# Side-chain replacements in a nanobody against a MerR-type helix-turn-helix protein

The target is an HTH MerR-type domain-containing protein from the Parcubacteria group, and the sequence shown may be just one domain of it. The site combines helical surfaces with a short loop, mixing nonpolar and charged side chains.

Target: MKNKNKKYTAGLRILSAKEAKAQKLVKIGEIAQEYRILPSTINFYTREGLLPEDARSIGGYRLYDRDRALAVLKKIEHLQRAKRCTIEEIKKML

Starting nanobody (VHH): QVQLQESGGGLVQAGGSLRLSCAASGRTFSNLNMGWFRQAPGKEREFVTAINPNGGGTNYADSVKGRFTISRDNAKNTAYLQMNSLKPEDTAVYYCAGLAGLLSSYPERYDYWGQGTQVTVSS

In silico complex, binder last:
Amino acid sequence: MKNKNKKYTAGLRILSAKEAKAQKLVKIGEIAQEYRILPSTINFYTREGLLPEDARSIGGYRLYDRDRALAVLKKIEHLQRAKRCTIEEIKKML
Amino acid sequence: QVQLQESGGGLVQAGGSLRLSCAASGRTFSNLNMGWFRQAPGKEREFVTAINPNGGGTNYADSVKGRFTISRDNAKNTAYLQMNSLKPEDTAVYYCAGLAGLLSSYPERYDYWGQGTQVTVSS
């Protein structure tokens, strides 16, 4: 059984800076700077369900596994550029 | 391929308003992120604002928040920049740009560029 305790959205872990670093989780700003996109772009994809966060910081900021987030962004961009997919079409492919 | 042409620039007194237009020719305007950048003499081109294809995602540089509004009309293949409460420091050449990839404030990420339109705000 997957743990459906059952509140993954409501039960997202809230992590201190030390805990986040230990789990190699980063805030949106680091991902946005590395991928050279707007931080709001990452927020948009999270709200649309394309890029789920992994946890929240104590201050309420979204936290992501850096490598996973970059890989997802790369896939989304590829689909947009190469196949000219809309966001709605990309949702169906992810 | 997409060609972009800005219009609506000019001379305006501080506190005034201007509306810039960016007309796109070619297919797939509705799939592009659209951005506005500006460049004052001796400075690097800076991000002003951008909007995603569906209009649901907008972003503004801090220096223009509350004064500038980006919009788009996909039926007319046109993006707009409404500039209110203009200040002398808004004086620059304004460029529209199109990006097929992920929405960005980085000019090197943009695929298509207009030729620019001059905006001059006098005291």

Numbering is sequential along each chain. All structures are models, and each gain, loss or preservation of binding is calculated rather than measured.

Initially, the binder's CDR3 loop makes most of the contacts. Its L102 sits among target Y35, I37, Y45, L73 and E77, while L103 pairs backbones with target L38. Binder E108, R109 and D111 form salt bridges with target R36, E77 and R81, respectively. Each step is compared with the reference, the best design so far.

## 1. L99→V, G101→P, L103→T and Y106→N

Together, these CDR3 replacements are predicted to diminish binding greatly. In the reference, L99 and G101 only graze the target, Y106 rests against target R36, and L103 holds target L38 and hydrogen-bonds through its backbone to target T41. The variant cannot be placed reliably. Proline may distort the loop and threonine offers less nonpolar surface, but neither effect is isolated.

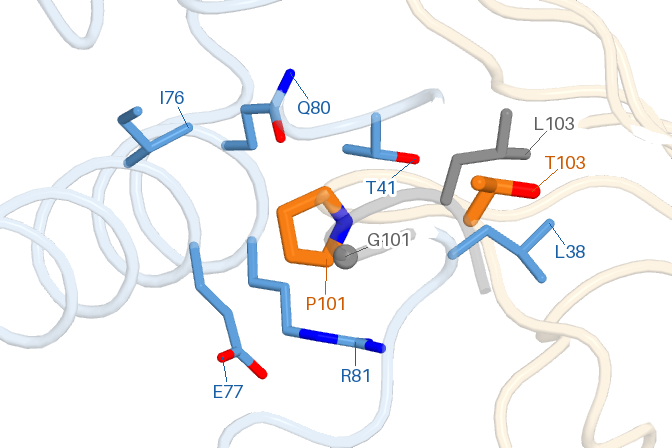
L103→T and G101→P near target L38, T41, E77 and Q80, with old side chains gray, new ones orange and target residues blue. Only one of the repeated predictions is pictured each time, with dashes for its possible hydrogen bonds; a bond that most other predictions lack is treated as absent in the text.

## 2. L102→H

This CDR3 replacement gives a better predicted binder and becomes the reference. Histidine keeps leucine's contacts with target Y35, I37, Y45, L73 and E77 and also reaches I76. A backbone hydrogen bond to target E77 gives way to bonds with Y45 and the L73 backbone, while binder S104 and S105 lose some packing. The pocket appears to suit a ring that both fills space and satisfies polar groups.

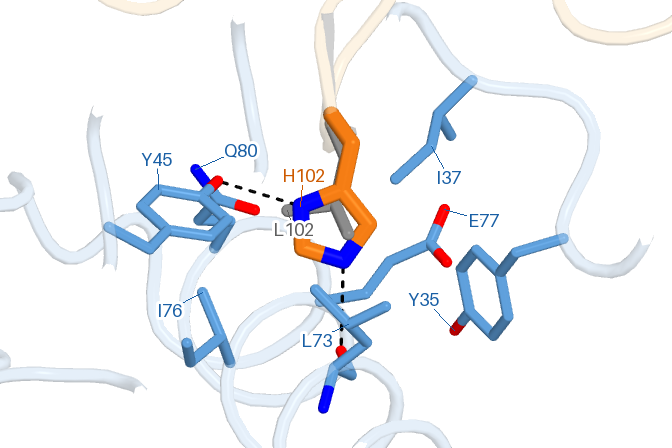
L102→H among target Y35, I37, Y45, L73, I76 and E77.

## 3. N59→D

Predicted binding diminishes with this CDR2 replacement. Aspartate lies against target L38 as asparagine does and adds a hydrogen bond to target S40, so the contacts do not explain the loss. In this pose, the bond may not repay the cost of partly burying a charge.

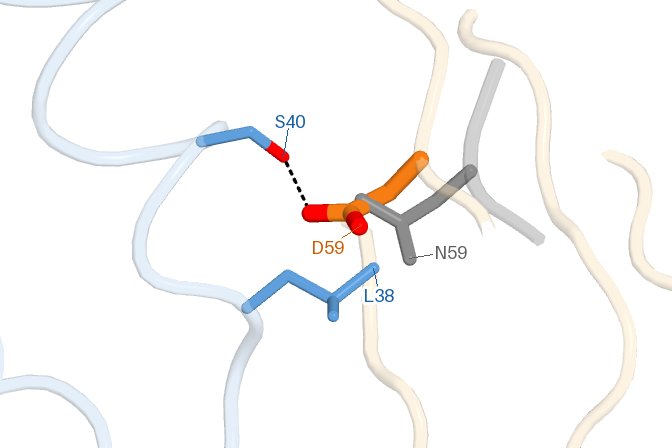
N59→D beside target L38 and S40.

## 4. D111→N

The variant is a poorer predicted binder. D111, in CDR3, forms a salt bridge with target R81, whereas asparagine only brushes that residue. The two side chains are nearly the same shape, which points to the negative charge as the useful feature.

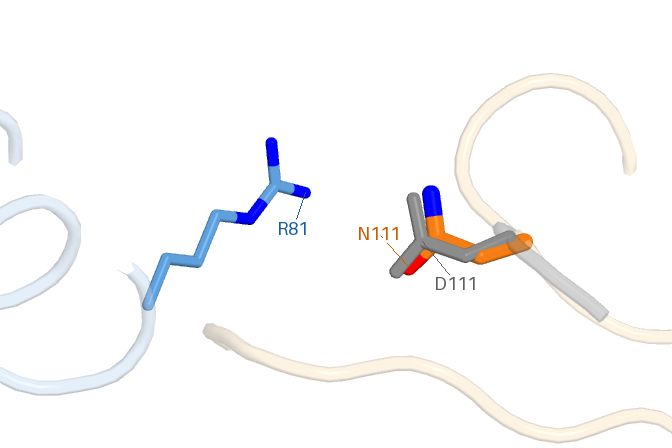
D111→N opposite target R81.

## 5. N59→R, L99→F, A100→T and D111→E

This combination is a much poorer predicted binder, with no dependable placement on the target. In the reference, N59 contacts target L38, and L99, A100 and D111 all face target R81, with D111 forming the salt bridge. Every replacement adds bulk, so crowding is plausible, although its source cannot be assigned.

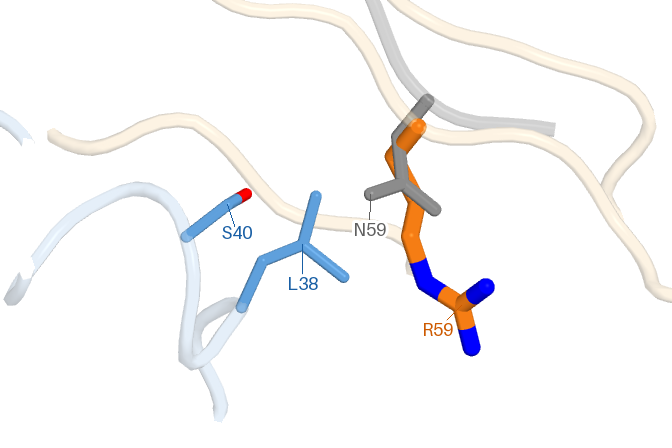
N59→R near target L38 and S40.

## 6. T28→S, G101→A, Y106→F and R109→S

These replacements are predicted to diminish binding sharply, and the modelled arrangement becomes uncertain. T28, in CDR1, and G101 have only marginal contacts in the reference, while Y106 and R109 lie against target R36. Serine cannot reproduce the salt bridge from R109 to target E77, one possible contributor among the simultaneous changes.

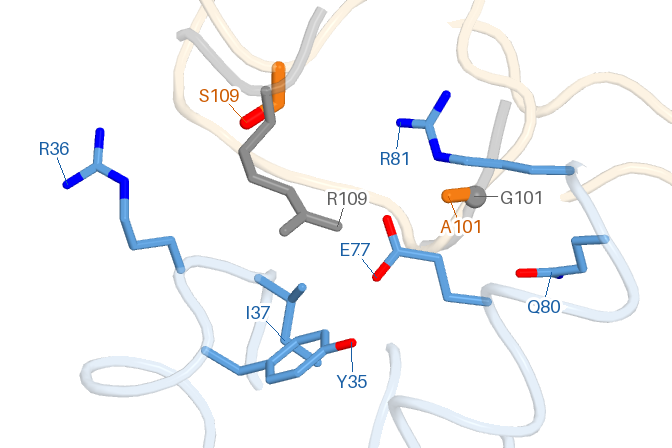
R109→S and G101→A near target R36, E77, Q80 and R81.

## 7. R27→E, L103→I, Y106→L and D111→E

The result is a poorer predicted binder in a shifted pose. Replacing R27 removes a like-charge encounter with target R84, and E111 bridges to R84 instead of R81. I103 loses the backbone bonds to target L38 and T41, and L106, S104, E108 and R109 all lose their interactions with target R36. New contacts from binder N31 to target R84 and binder N52 to target F44 apparently do not offset the loosening of CDR3.

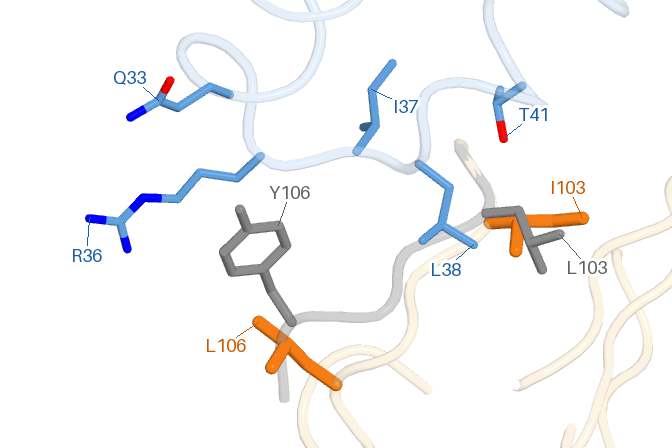
L103→I and Y106→L near target R36, I37, L38 and T41.

## 8. N54→D

Predicted binding is essentially unchanged, and the reference stays. Neither asparagine nor aspartate at this CDR2 position makes a lasting target contact, so the added charge has no partner in this pose. Binder R109 gains contacts with target Y35 without evident benefit.

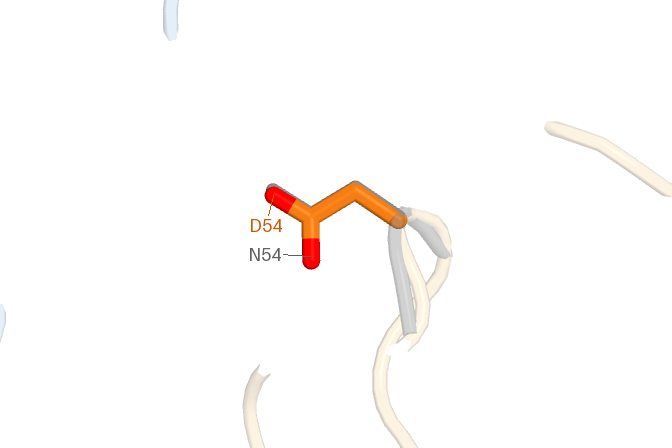
N54→D, with no target residue close enough to be drawn.

## 9. N59→K, G101→N, H102→K and S104→W

Predicted binding falls steeply with this set, which yields no trustworthy pose. Lysine at 102 puts a flexible, charged chain where histidine fills the pocket and bonds to target Y45 and L73. Tryptophan adds bulk where S104 bonds to the target R36 backbone. Either could be disruptive, as could the replacements at 59 and 101.

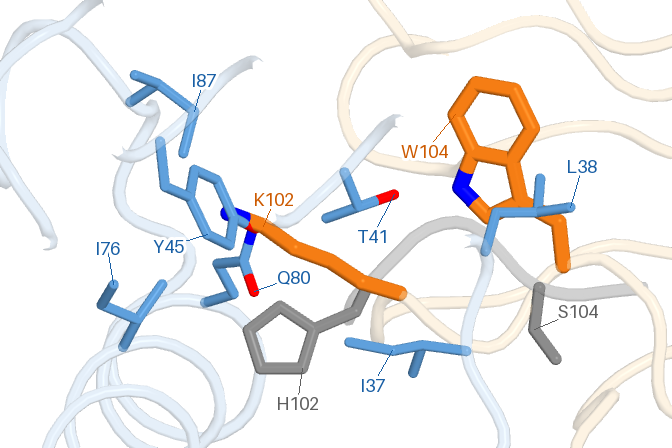
H102→K and S104→W near target I37, L38, Y45 and I76, with the variant laid onto the earlier design's pose.

## 10. A100→W

Tryptophan at this CDR3 position is predicted to diminish binding. Alanine only skims target R81, whereas W100 lies against R81 and R84 and bonds to R81 through its backbone. Binder R109 loses its packing against target R36, but other contacts appear, and the balance does not readily explain the loss.

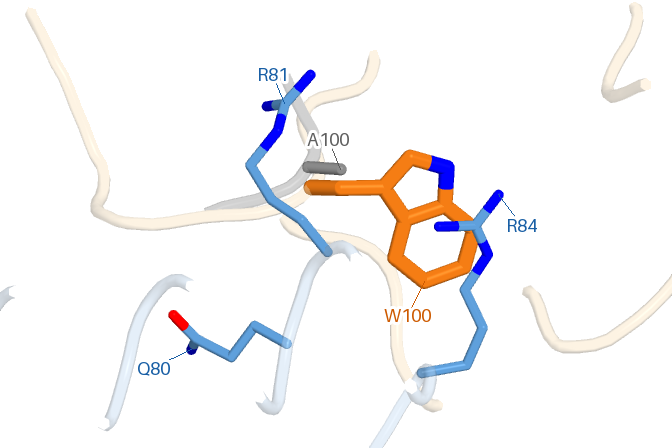
A100→W beside target Q80, R81 and R84.

## 11. E108→Q

This CDR3 replacement makes a poorer predicted binder. The salt bridge from E108 to target R36 is reduced to a glancing contact, with no other interface change. A neutral amide seems an inadequate substitute for the carboxylate in this pose.

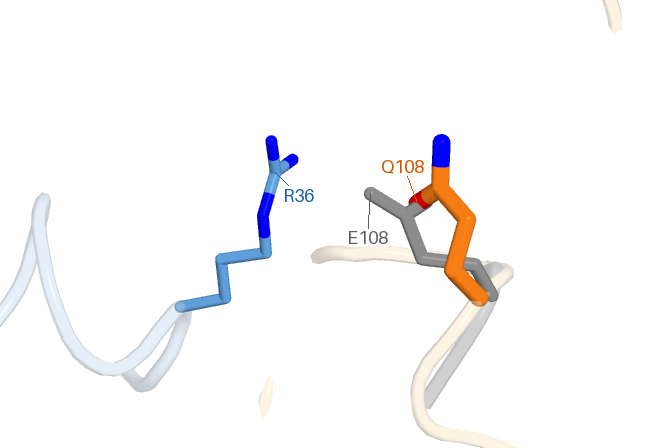
E108→Q opposite target R36.

## 12. L99→W

The larger side chain is predicted to diminish binding. Leucine sits at the fringe of target R81, while tryptophan presses against both E77 and R81, and nearby CDR3 residues gain packing. These contacts offer no direct explanation. The ring may shield from water the charged groups that binder R109 and D111 pair with.

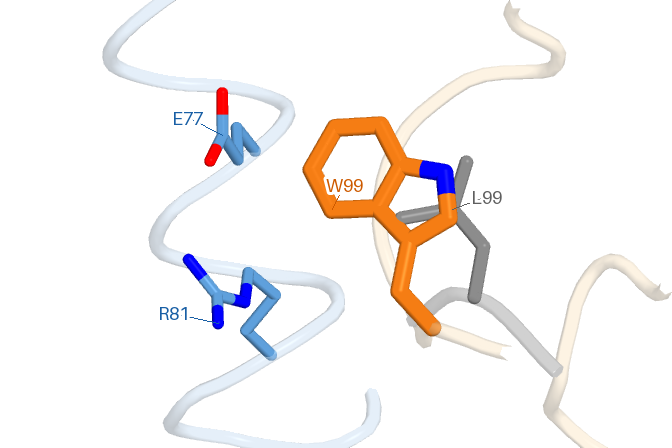
L99→W beside target E77 and R81.

## 13. Y106→R

This CDR3 replacement is predicted to boost binding and becomes the reference. The local contacts do not account for it: tyrosine rests against target R36, whereas arginine brings a like charge close to it. The E108–R36 salt bridge disappears, as do the bonds from binder L103 and S104 to the target backbone.

Elsewhere, binder N31 gains contacts with target R84 and T86. In the new reference, binder N54 also contacts target F44, E48 and I87. The benefit may therefore come from a reseating that engages CDR1 and CDR2.

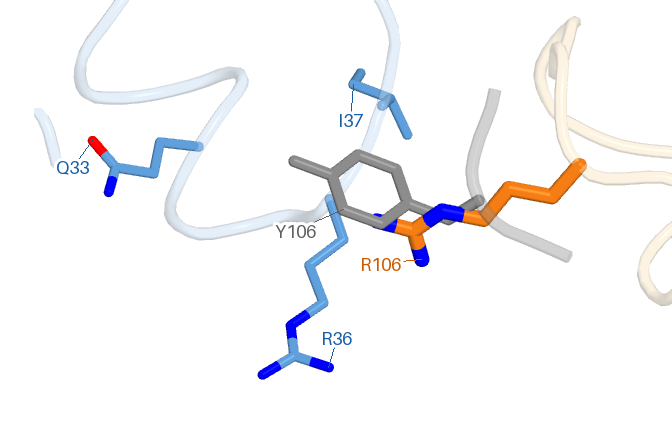
Y106→R near target Q33, R36 and I37.

## 14. S104→T

The variant is a comparable predicted binder, and the reference stands. Serine at this CDR3 position now only grazes target L38, and threonine lightly meets both R36 and L38. Binder L103 regains its backbone bond to target T41, but the extra methyl group appears to matter little.

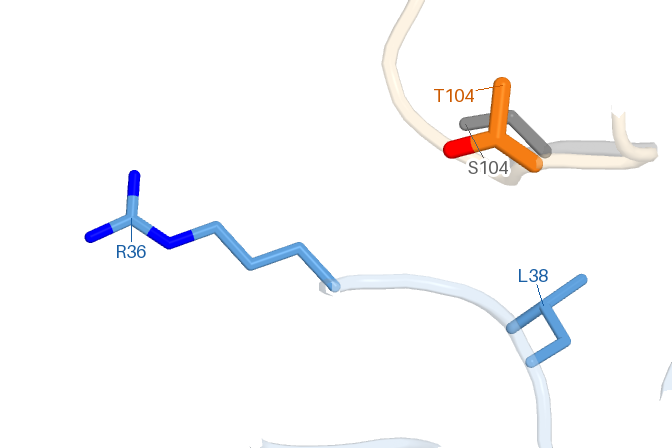
S104→T near target R36 and L38.

## 15. N54→D, T58→P, N59→D and S104→T

The combination is a better predicted binder, and all four replacements enter the reference. N54 contacts target F44 and I87 and hydrogen-bonds to E48. D54 keeps the F44 contact and forms a salt bridge with target R47, although it lies near the like-charged E48. D59 preserves the contacts with target L38 and S40, P58 stays clear of the target, and T104 remains peripheral.

Binder N52 now engages target S40 and framework F47 meets target L38, while binder N31 and P53 lose contacts with target R84 and I87, respectively. The salt bridge is a plausible contributor, but no replacement is isolated. Steps 3 and 8 show that neither aspartate helps alone in the earlier pose, so their value seems to depend on context.

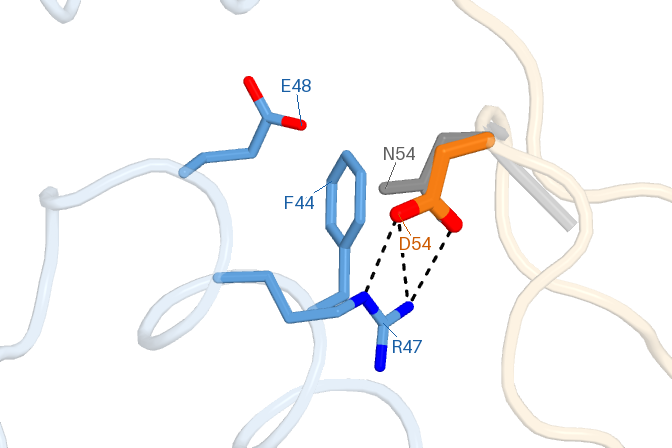
N54→D near target F44, R47 and E48, with the old binder laid onto the new pose.

## 16. P53→T

This CDR2 replacement is predicted to diminish binding severely. Proline rests against target F44, whereas threonine contacts target T86 and bonds to the I87 backbone. Binder N52 loses its hold on target S40, N31 no longer lies against target T86, and D54 approaches the like-charged target E88. Proline probably helps hold CDR2 in a shape that fits the helix.

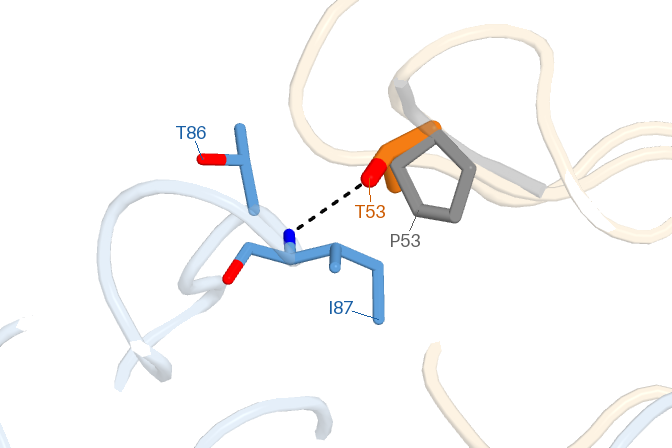
P53→T near target T86 and I87, with the old binder laid onto the new pose.

## 17. P53→F

Phenylalanine gives a far poorer predicted binder, with no reliable position on the target. It could in principle stack with target F44, which proline contacts, but it is much larger and lacks proline's backbone constraint. Together with step 16, this suggests that compactness and rigidity matter here.

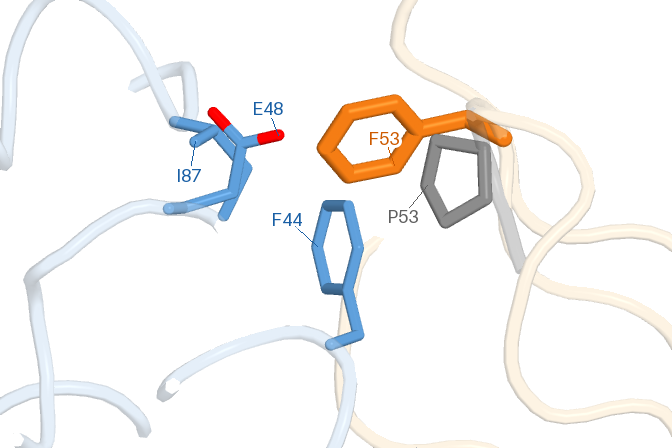
P53→F near target F44, E48 and I87, with the variant laid onto the earlier design's pose.

## 18. L99→I

Predicted binding holds about level, and the reference is retained. Both isomers make only slight contact with target R81. Binder N52 trades a hydrogen bond to target R47 for one to the S40 backbone, and G57 and D59 gain contacts with S40. This peripheral CDR3 position appears to tolerate an aliphatic side chain of similar size.

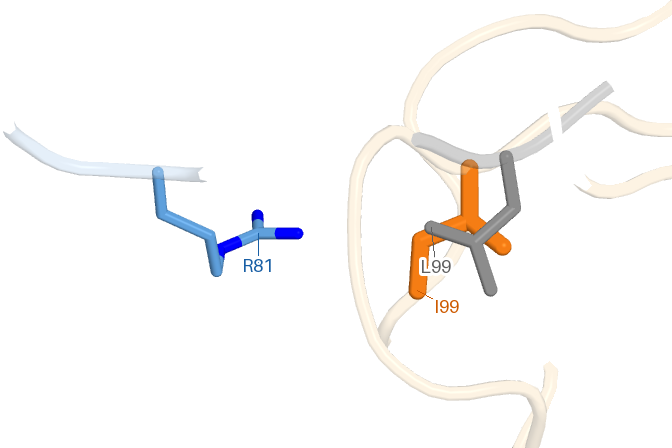
L99→I beside target R81.

## Final design

The best design overall comes from step 15 and carries N54→D, T58→P, N59→D, L102→H, S104→T and Y106→R. It is a far better predicted binder than the start, and its interface is modelled with confidence.

Final nanobody: QVQLQESGGGLVQAGGSLRLSCAASGRTFSNLNMGWFRQAPGKEREFVTAINPDGGGPDYADSVKGRFTISRDNAKNTAYLQMNSLKPEDTAVYYCAGLAGHLTSRPERYDYWGQGTQVTVSS

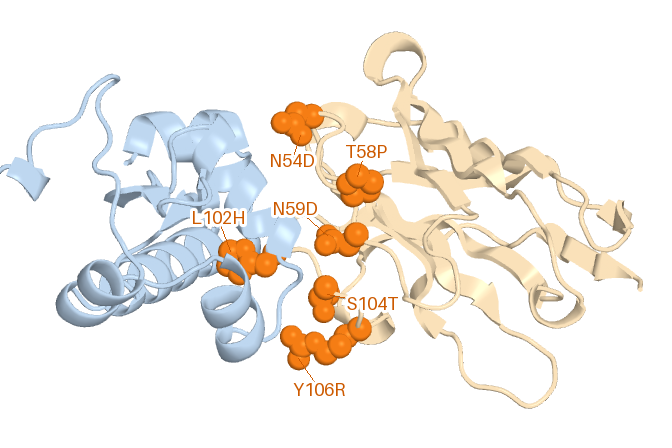
The whole final complex, with the target pale blue, the binder pale orange and side chains that differ from the start as orange spheres.

## What the predictions favor

The predictions favor a CDR3 anchored by histidine at 102, filling the pocket around target Y35, I37, Y45, L73 and I76 and bonding to Y45 and the L73 backbone. Beside it, L103 covers target L38 and makes backbone bonds to L38 and T41. An acidic residue at 111 pairs with target R81, and R109 pairs with target E77, though R109 is never replaced alone. Arginine is preferred to tyrosine at 106, probably through its effect on the pose, and bonds to the target R36 backbone in the final model.

In CDR2, the favored arrangement places P53 against target F44, with small polar or acidic side chains at 52, 54 and 59 addressing target S40 and R47. The aspartates are supported only as part of a combination. Binder N31 and F47 extend the interface to target T86 and L38, respectively.

The predictions argue against replacing P53, placing tryptophan at 99 or 100, and neutralizing an acidic side chain while it bridges to a target arginine. Added contact alone does not ensure better predicted binding.